The target was a bacterial cupin type-2 domain-containing protein, possibly a single domain of a larger chain.

Target sequence: MNTHSTIASDHCMIPVIKSPEDYQVFRITPQDTNRLAIVFDTSMADDSLTVCVEIFDPGGSTPTHRHNFALEMFFILKGEGLAVCDGKDIPLHPGDSLLVRPTGIHEIRNIGKSRLYAICFMVPNEDFSELICNGVRETLDEEDLQVLRGFKY

The site consisted mostly of loops. It included the stretch from T62 to F69, the segment from P102 to I105, and the acidic run from P124 to D127, with helical E130 just beyond. I28, T29, D32, N34, D47 and D86 also belonged to it, so exposed nonpolar side chains lay among carboxylates and accessible backbone groups.

The binder was an antibody Fv, starting from: VH: QVQLPESGPRLVKPSETLSLTCSVSGESISRKGALWTWIRQHPGKGLEWIGNILKRERTQYSPSLKTRLTISIDTSKNQFYLRLNSATAADTAVYYCARKKRVISSYYVMYLIMDVWGQGTTVTVSS VL: DIVMTQSPLSLPVTPGEPASISCRSSQSLLLYDGYNLVDWYLQKPGQSPQLLIYLASNRFSGVPDRFSGSGSGTYFTLKISRVEAEDVGVYYCMQALRIPPTFGQGTKVEIK

Predicted starting complex, target first:
């Protein structure tokens, strides 16, 4: 299958812009304590990367997990986080960036009283877009939009 | 049915480059969700992972071999390759290629198994 | 690297009787979702390895019901409920949690 056959030249010539109003939002499972708002998925970037905003409920977390071959980066937009990486606790504050290398075991926790917002990059995609999009549909509320629009110029 | 015959010289002189080819038949090497792997087995000993290649030539290498190792892919020939520079007697082994395939995709973590193996090719490093 | 230690290294068996092989890892292989990232392979004489059990307890397609896997964390067991002559060969456990993936030393099963 050729994912580039009809779009490749237009894709390379025209930039893609997404605003918070355009993000599709999901929970990977109904029981998860984080929502993932897709910024860029495979329809725009093939398997090269996925970009999403992860939004953690107070006390919420990712599972402890690792990726087989992807690099994963978290940039903290707002809130108080804790990364547990290979048994080490790493506090996360707004403006911090965390890079997790392939097979690095990690968990991201919201240790604050409010929602934790982080931009997540997965390079390559490693089916992350597909995993997210097969989840339960969610929405952004006004609290989320105030945070995400606060970086608008 | 997917098959992964290995090929290449059976005898390599010390300090020379060990080069092997894995030919993939029965499916495209570019198939989504597939990862291509080299494994070796030393005489009378167990199995050792050498490395993986993903499409677009992203690789993962065994730390012990990384400085001498190159794994590459040619999608037009449906083949992937192993090159191990500066061969020594310790590189004498049966070399296998294998496919890694996803088995669970319904949750946060992708799980991979080596579900198809080649028949193996013996490479001897000797003067 | 995660070290995988198998026991026993040699296992003579009588056909029709059960067999059990253990594998111990130097680190926990358990993830949050309850899966343990250990796979079991059989290498029959003169053949390449073939997958038997994945994620500690799941039989691969075409593997007979007499094979089962169990365990969690750092200790894992492969059981053959009734050994058949075709089950001879070397059994390997492998961890798939971390790079590099690593194999146990192998357990040679043979008819006595």
């Amino acid at each position: 299958m050729n994912t580039h056959s009809t779009i490749a030249s237009d894709h390379c010539m025209i930039p893609v812009i997404k605003s918070p109003e355009d993000y599709q939002v999901f929970r990977i499972t109904p029981q998860d304590t984080n929502r993932l708002a897709i910024v860029f998925d495979t329809s725009m970037a093939d398997d090269s990367l996925t970009v999403c905003v992860e939004i953690f409920d107070p006390g919420g977390s990712t599972p402890t997990h690792r990726h087989n071959f992807a690099l994963e980066m978290f940039f903290i937009l707002k809130g108080e986080g804790l990364a547990v990486c290979d048994g080490k606790d790493i506090p996360l504050h707004p403006g911090d960036s965390l890079l997790v290398r392939p097979t690095g075991i990690h968990e991201i926790r919201n240790i604050g009283k409010s929602r934790l917002y982080a931009i997540c990059f997965m390079v390559p995609n490693e089916d992350f877009s597909e995993l997210i999009c097969n989840g339960v549909r969610e929405t952004l509320d006004e609290e989320d939009l105030q945070v995400l629009r606060g970086f608008k110029y | 049915q997917v098959q992964l015959p290995e090929s290449g010289p059976r005898l390599v002189k010390p300090s020379e480059t060990l080069s092997l080819t894995c030919s993939v038949s029965g499916e495209s090497i570019s198939r989504k969700g597939a990862l291509w792997t080299w494994i070796r087995q030393h005489p009378g000993k167990g199995l050792e992972w050498i490395g993986n290649i993903l499409k677009r030539e992203r690789t993962q290498y065994s730390p012990s071999l990384k400085t001498r190792l190159t794994i590459s892919i040619d999608t037009s020939k449906n083949q992937f390759y192993l090159r191990l520079n500066s061969a020594t007697a310790a590189d004498t082994a049966v070399y296998y290629c294998a496919r890694k395939k996803r088995v669970i995709s319904s949750y946060y973590v992708m799980y991979l198994i080596m579900d198809v193996w080649g028949q193996g090719t013996t490479v001897t490093v000797s003067s | 690297d995660i070290v995988m230690t198998q026991s026993p290294l040699s296992l003579p068996v009588t056909p029709g009787e059960p067999a059990s092989i253990s594998c111990r890892s130097s680190q926990s292989l358990l993830l949050y979702d309850g899966y343990n990232l250990v796979d079991w392979y059989l290498q029959k004489p003169g053949q390449s390895p073939q997958l038997l059990i994945y994620l500690a307890s799941n039989r691969f397609s075409g593997v007979p019901d007499r094979f089962s896997g169990s365990g969690s964390g750092t200790y894992f067991t492969l059981k053959i409920s009734r050994v058949e002559a075709e089950d001879v060969g070397v059994y390997y456990c492998m961890q798939a949690l971390r790079i590099p993936p690593t194999f146990g030393q192998g357990t040679k099963v043979e008819i006595k």

Binder residues carry a VH or VL prefix and are numbered sequentially along each chain, not by an antibody scheme. Residues without a prefix are the target's. All structures and effects described here came from computation, and none was measured in the laboratory.

In the first round, VH R102N+Y107W came out behind the starting design in the prediction. Both positions lie in CDR-H3, where VH R102 had formed a salt bridge with D127 and VH Y107 had rested against T29. Asparagine removed the charge and tryptophan added bulk, but the variant could not be placed reliably on the target, so neither could be singled out.

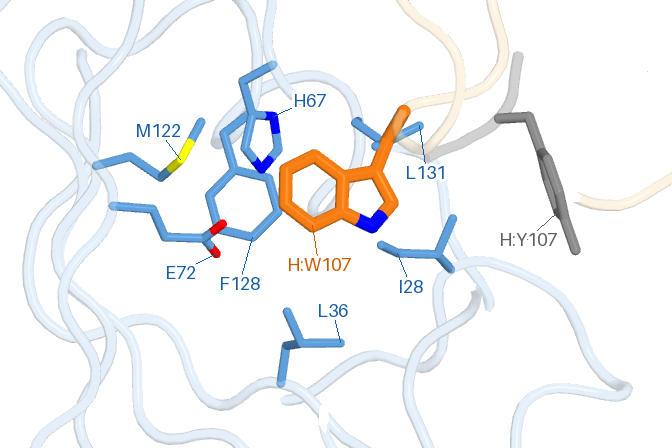
VH Y107W laid onto the earlier design's pose near target I28, F128 and L131, with the old side chain gray, the new one orange and target residues blue. The close-ups each come from a single predicted structure, whose polar contacts are dashed; the text counts only contacts that most of the models share.

VH R56W+R102Q+Y108F was computed to be strongly unfavorable. VH R56 in CDR-H2 had only grazed D46, whereas VH R102 had paired with D127 and VH Y108 in CDR-H3 had lain against I28, P63 and H65. The substitutions removed positive charge and a hydroxyl, but the binding geometry was again too uncertain to show what mattered. The starting design remained the current lead.

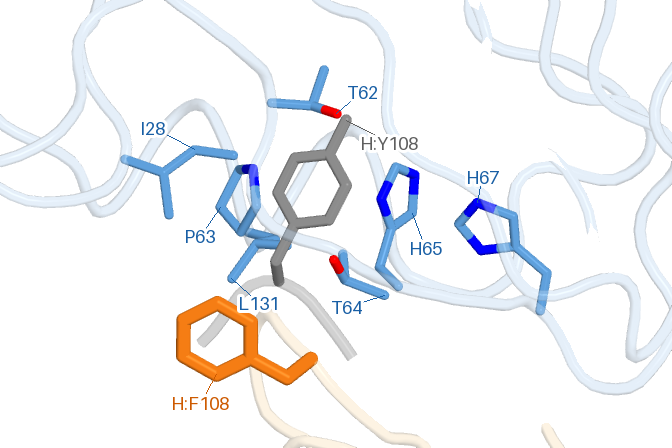
VH Y108F with target I28, T62, P63 and H65.

The CDR-H2 pair VH L54Y+R58T was predicted to strengthen binding and became the current lead. Leucine at VH 54 had touched F69, and tyrosine reached P124 as well, while the shorter VH T58 kept the arginine's contact with P124. An aromatic ring plausibly suits a surface of phenylalanine and proline, though the pair was not separated. Elsewhere, VL Y32 left P63 for I105 and a hydrogen bond to the R66 backbone.

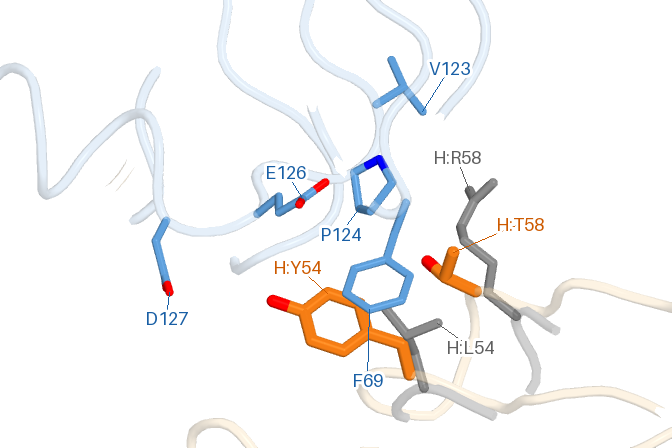
VH L54Y+R58T with target F69, P124 and E126.

With VH R102H, the prediction was essentially unchanged, and the current lead stayed. Histidine, shorter and mostly neutral, gave up the salt bridge to D127 and found no lasting replacement. The arginine's ion pair therefore seemed to contribute little on balance.

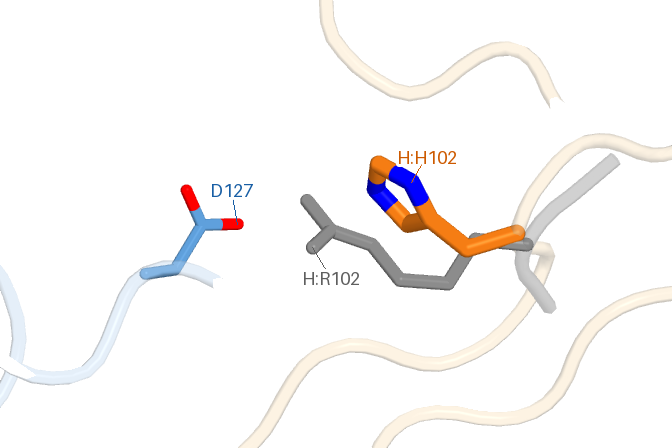
VH R102H with target D127.

VH R102K came out ahead in the prediction and was carried forward. Lysine kept the salt bridge to D127. Nearby, VH M110 settled against D127, and VH Y108 moved off L131 to touch T62 and hydrogen-bond to N34. Since arginine had offered the same charge, the gain may have come from the slimmer lysine letting CDR-H3 seat differently.

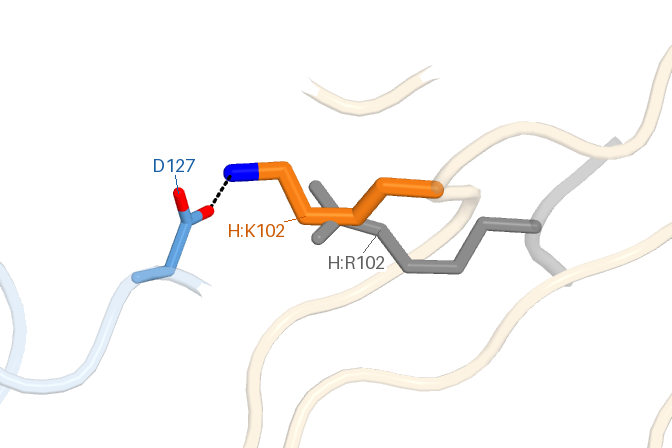
VH R102K with target D127.

In CDR-L2, VL N58K was expected to hurt. Neither residue held a persistent contact with the target. The variant lost the salt bridge from VH K32 to E130 and the contacts of VH Y108 with N34 and T62, although VL Y32 gained others. Any effect was apparently indirect, and the contacts did not reveal its route.

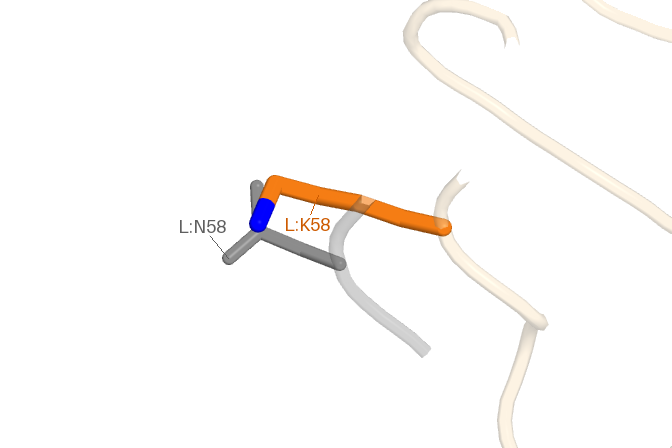
VL N58K, with no target residue close enough to be drawn.

VL A96G in CDR-L3 made no appreciable difference to the prediction and was not kept. This position hydrogen-bonded to R66 through its own backbone, which glycine did equally, so the alanine methyl appeared dispensable.

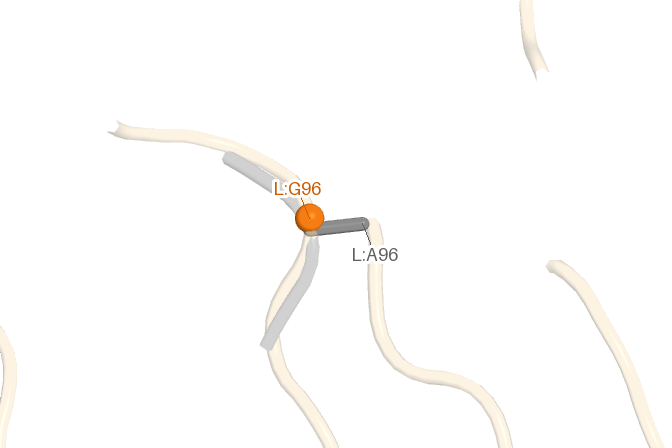
VL A96G, with no target residue close enough to be drawn.

The combination of VH Y107K and VL L37V+R98Y was predicted to weaken binding substantially. In the current lead, VH Y107 lay against T29, D32 and P63 and hydrogen-bonded to D32. Lysine kept only T29, despite a charge that might have suited the aspartate. In CDR-L3, tyrosine at VL 98 lost the arginine's salt bridge to D86, hydrogen bond to the T103 backbone and contact with I105. VL V37 in CDR-L1 gave up just a marginal contact with R66, making the other substitutions the likelier causes.

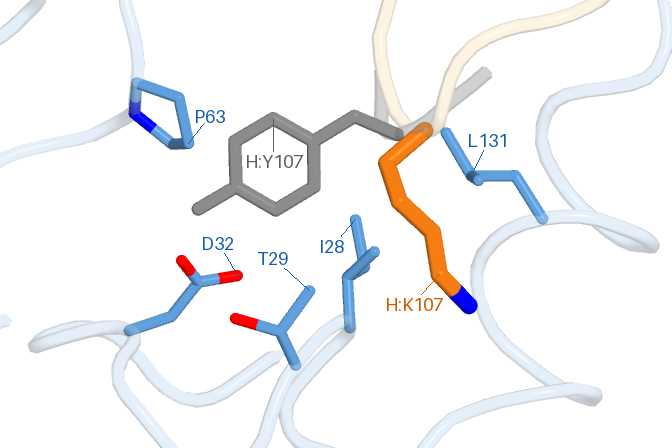
VH Y107K with target T29, D32 and P63.

VH Y107P+VL I99L fell behind in the prediction. Proline, with neither an aromatic ring nor a hydroxyl, held T29 but lost D32 and P63, and neighboring VH Y108 traded its hydrogen bond to N34 for one to D32. Leucine at VL 99 in CDR-L3 still touched T103, though without the earlier backbone hydrogen bond. Proline may have reshaped CDR-H3, but its effect was not isolated.

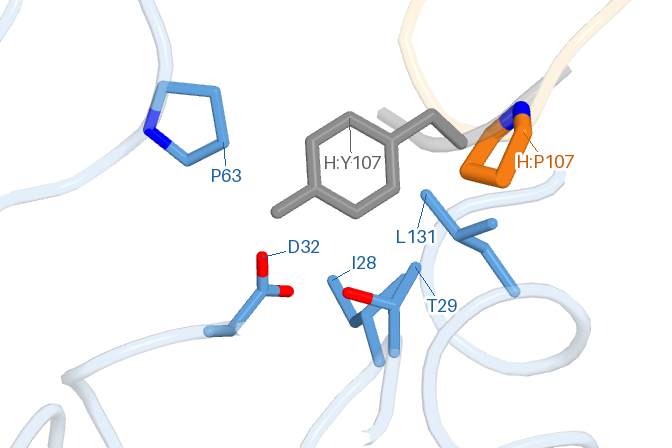
VH Y107P with target T29, D32 and P63.

A large unfavorable effect was computed for VH Y54M+VL Y32L. By this stage VH Y54 hydrogen-bonded to D47 and lay against D47, F69 and P124, whereas methionine retained only F69. In CDR-L1, leucine at VL 32 touched T64 in place of P63. Both substitutions removed a ring from a proline, a generally good partner for aromatics, and either or both could have contributed.

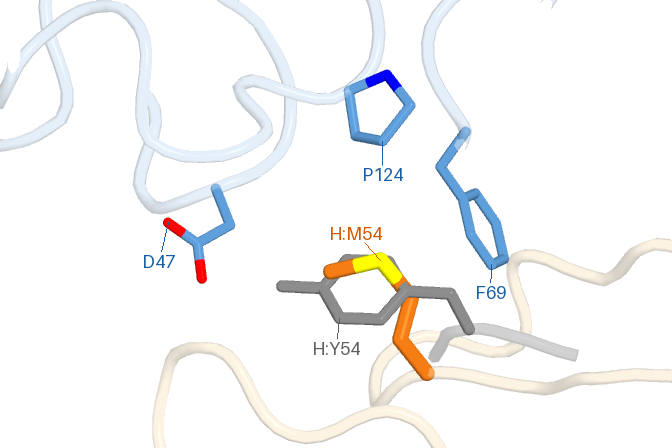
VH Y54M with target D47, F69 and P124.

VH Y108N+L112N, together with VL A96L, came out far behind in the prediction. VH Y108 had spanned I28, T62, P63 and H65 while bonding to N34, and asparagine merely skimmed the stretch from P63 to R66. VH L112 in CDR-H3 had covered N68 and F69, but its replacement only brushed N68. VL L96 preserved the backbone bond to R66. The small polar side chains probably left too much nonpolar surface uncovered.

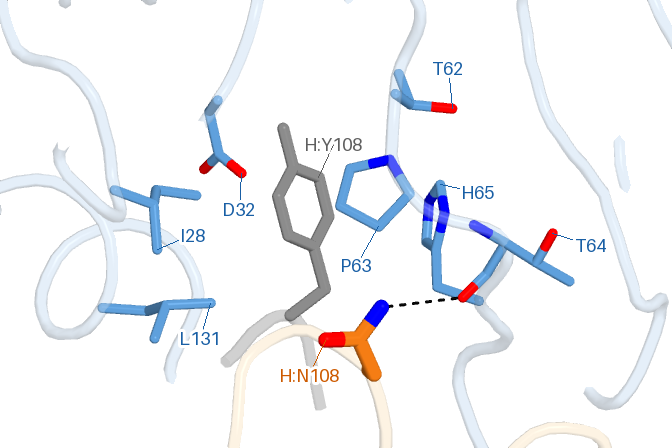
VH Y108N with target I28, T62, P63 and H65.

VH R56T+Q60N with VL L37I was computed to be favorable, and all three passed into the current lead. In CDR-H2, the shorter amide at VH 60 moved its hydrogen bond from the backbone of N68 to that of F69, while staying against F69. VH T56 lightly touched D47, S48 and P124, where arginine had made no stable contact. VL I37, like leucine, only grazed R66. VH K32 in CDR-H1 also gained a salt bridge to D47. A closer fit around F69 and D47 was a plausible explanation, though no single substitution could be credited.

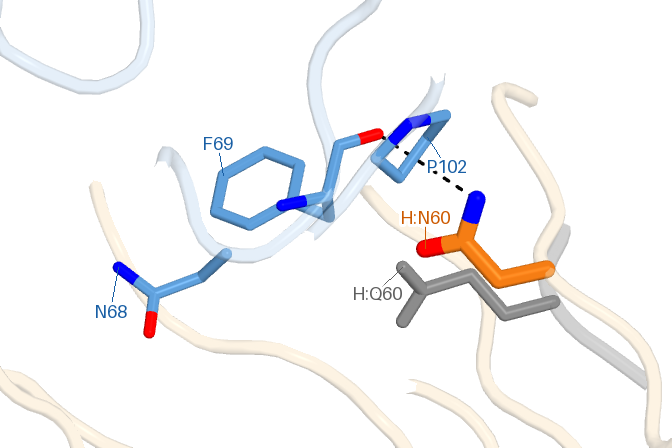
VH Q60N with target N68, F69 and P102.

VL A96G+I99L was computed to be roughly neutral, leaving the current lead in place. Backbone hydrogen bonds to R66 and T103 survived, and leucine stayed against T103 while losing the isoleucine's contact with P102. These positions seemed to tolerate modest side-chain changes.

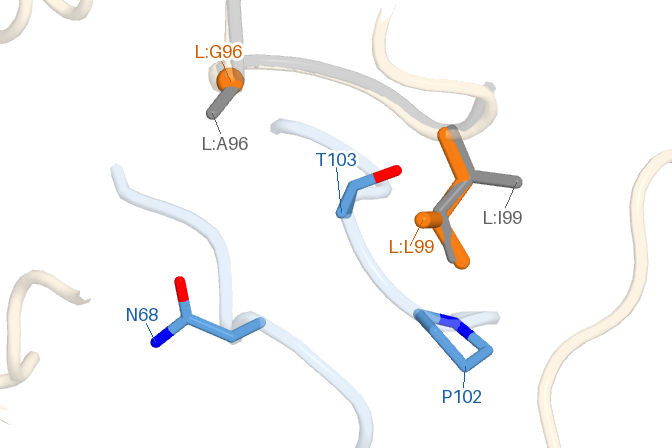
VL A96G+I99L with target N68, P102 and T103.

VH S105L in CDR-H3 was predicted to weaken binding. Serine had made only glancing contact with D127 and L131, and leucine made none that persisted. VH Y107, meanwhile, lost its hold on D32 and P63, suggesting that the larger, nonpolar side chain disturbed the loop.

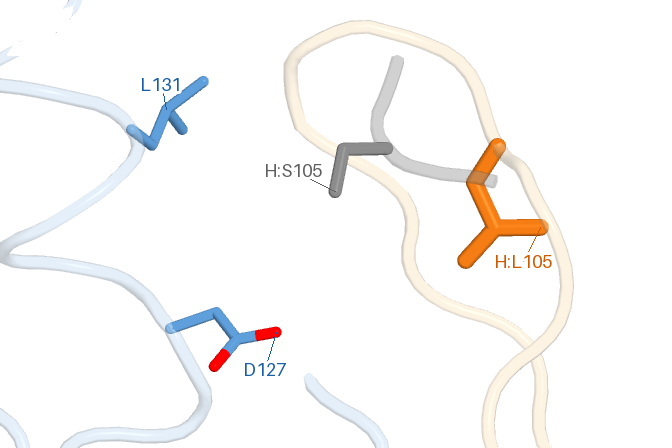
VH S105L with target D127 and L131.

The prediction put VH L35S+K100E+M110N behind the current lead. In CDR-H3, methionine at VH 110 had lain across F69, E126 and D127. Asparagine lost that coverage, although it kept the backbone bond to N68 and added a hydrogen bond to the E126 backbone. VH S35 in CDR-H1 still touched F69, as leucine had. Glutamate at VH 100, also in CDR-H3, grazed F69, whereas lysine had made no stable contact. Less nonpolar cover and more negative charge near an acidic patch may both have counted against the variant.

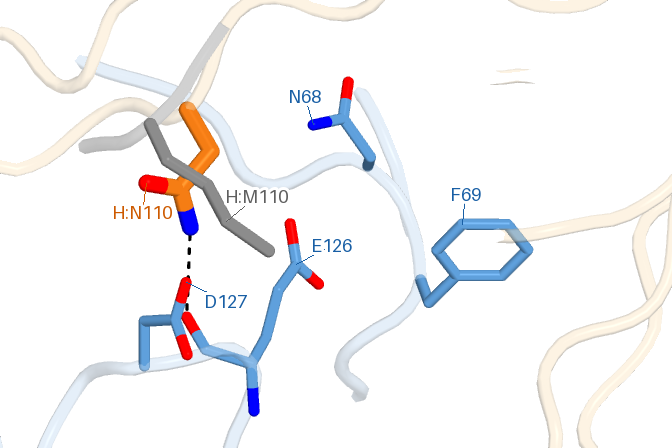
VH M110N with target N68, F69, E126 and D127.

VH L35S+K55R combined with VL I99L was expected to hurt. This time serine at VH 35 lost F69 altogether. In CDR-H2, arginine at VH 55 formed salt bridges with D46 and D47, where lysine had simply rested against D47, but VH K32 lost its own bridge to D47. VL L99 again kept T103 and lost P102. The new ion pairs apparently did not offset the losses, which included the packing of VH Y107 against D32 and P63.

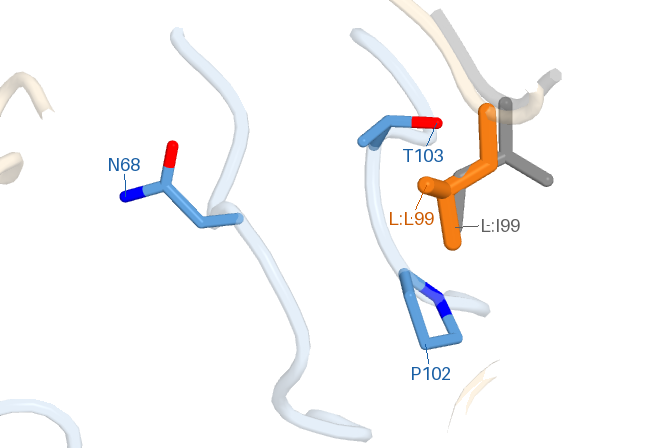
VL I99L with target N68, P102 and T103.

VH Y108R+V109T+L112S, all in CDR-H3, was computed to be unfavorable. Arginine touched H65 and L131 but lost the tyrosine's contacts with I28, N34, T62 and P63. Threonine lost the valine's contact with H65, and serine only brushed N68 where leucine had covered N68 and F69. VH M110 also came away from F69. More polar residues again appeared to fit this surface less well, though their separate effects were unknown.

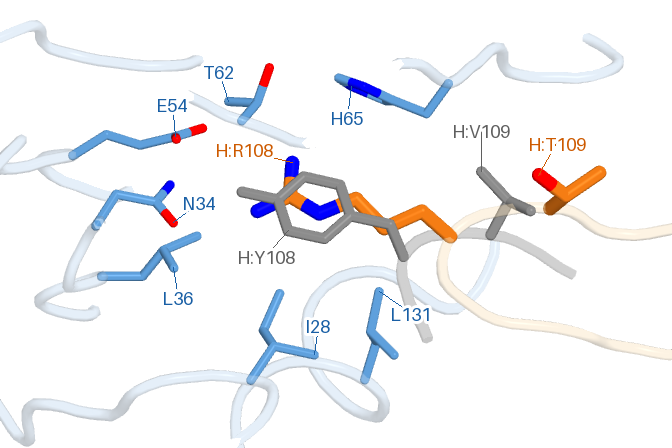
VH Y108R+V109T with target I28, N34, T62, H65 and L131.

The best design overall carried VH L54Y+R56T+R58T+Q60N+R102K and VL L37I. It came out far ahead of the starting design in the prediction, and its interface was modelled with confidence.

Final sequence: VH: QVQLPESGPRLVKPSETLSLTCSVSGESISRKGALWTWIRQHPGKGLEWIGNIYKTETTNYSPSLKTRLTISIDTSKNQFYLRLNSATAADTAVYYCARKKKVISSYYVMYLIMDVWGQGTTVTVSS VL: DIVMTQSPLSLPVTPGEPASISCRSSQSLLLYDGYNIVDWYLQKPGQSPQLLIYLASNRFSGVPDRFSGSGSGTYFTLKISRVEAEDVGVYYCMQALRIPPTFGQGTKVEIK

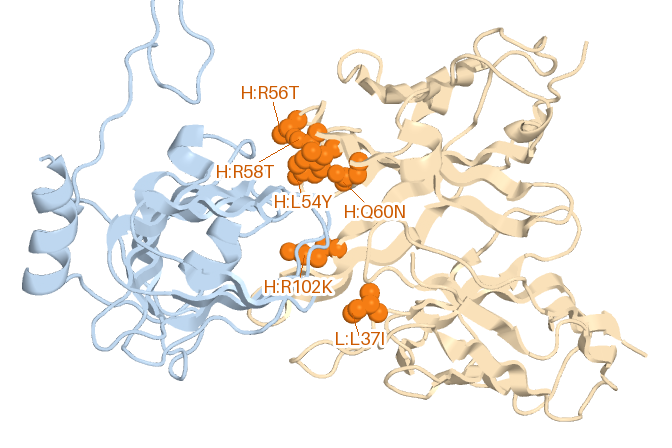
The whole final complex, with the target pale blue, the binder pale orange and the side chains that differ from the start as orange spheres.

The predictions favored a binder that surrounded F69 with nonpolar or aromatic side chains, supplied by VH L35, Y54, M110 and L112, with the short amide of VH N60 bonding to the F69 backbone. Tyrosines that could both pack and hydrogen-bond suited the site: VH Y54 at P124 and D47, VH Y107 at P63 and D32, and VH Y108 at I28, T62 to H65 and N34. VL Y32 added a further ring against P63. Most of this evidence came from combined substitutions, so it supported the pattern more firmly than any one position.

Positive charge was favored where it met a carboxylate, with lysine preferred to arginine or histidine at VH 102 opposite D127, VH K32 at D47 and E130, and VL R98 at D86. CDR-L3 otherwise relied largely on backbone bonds to R66 and T103 and accepted conservative changes at VL 96 and 99. The predictions argued against replacing the interface tyrosines, making the residues around F69 small and polar, placing leucine at VH 105, or adding charge with no partner, as at VL 58.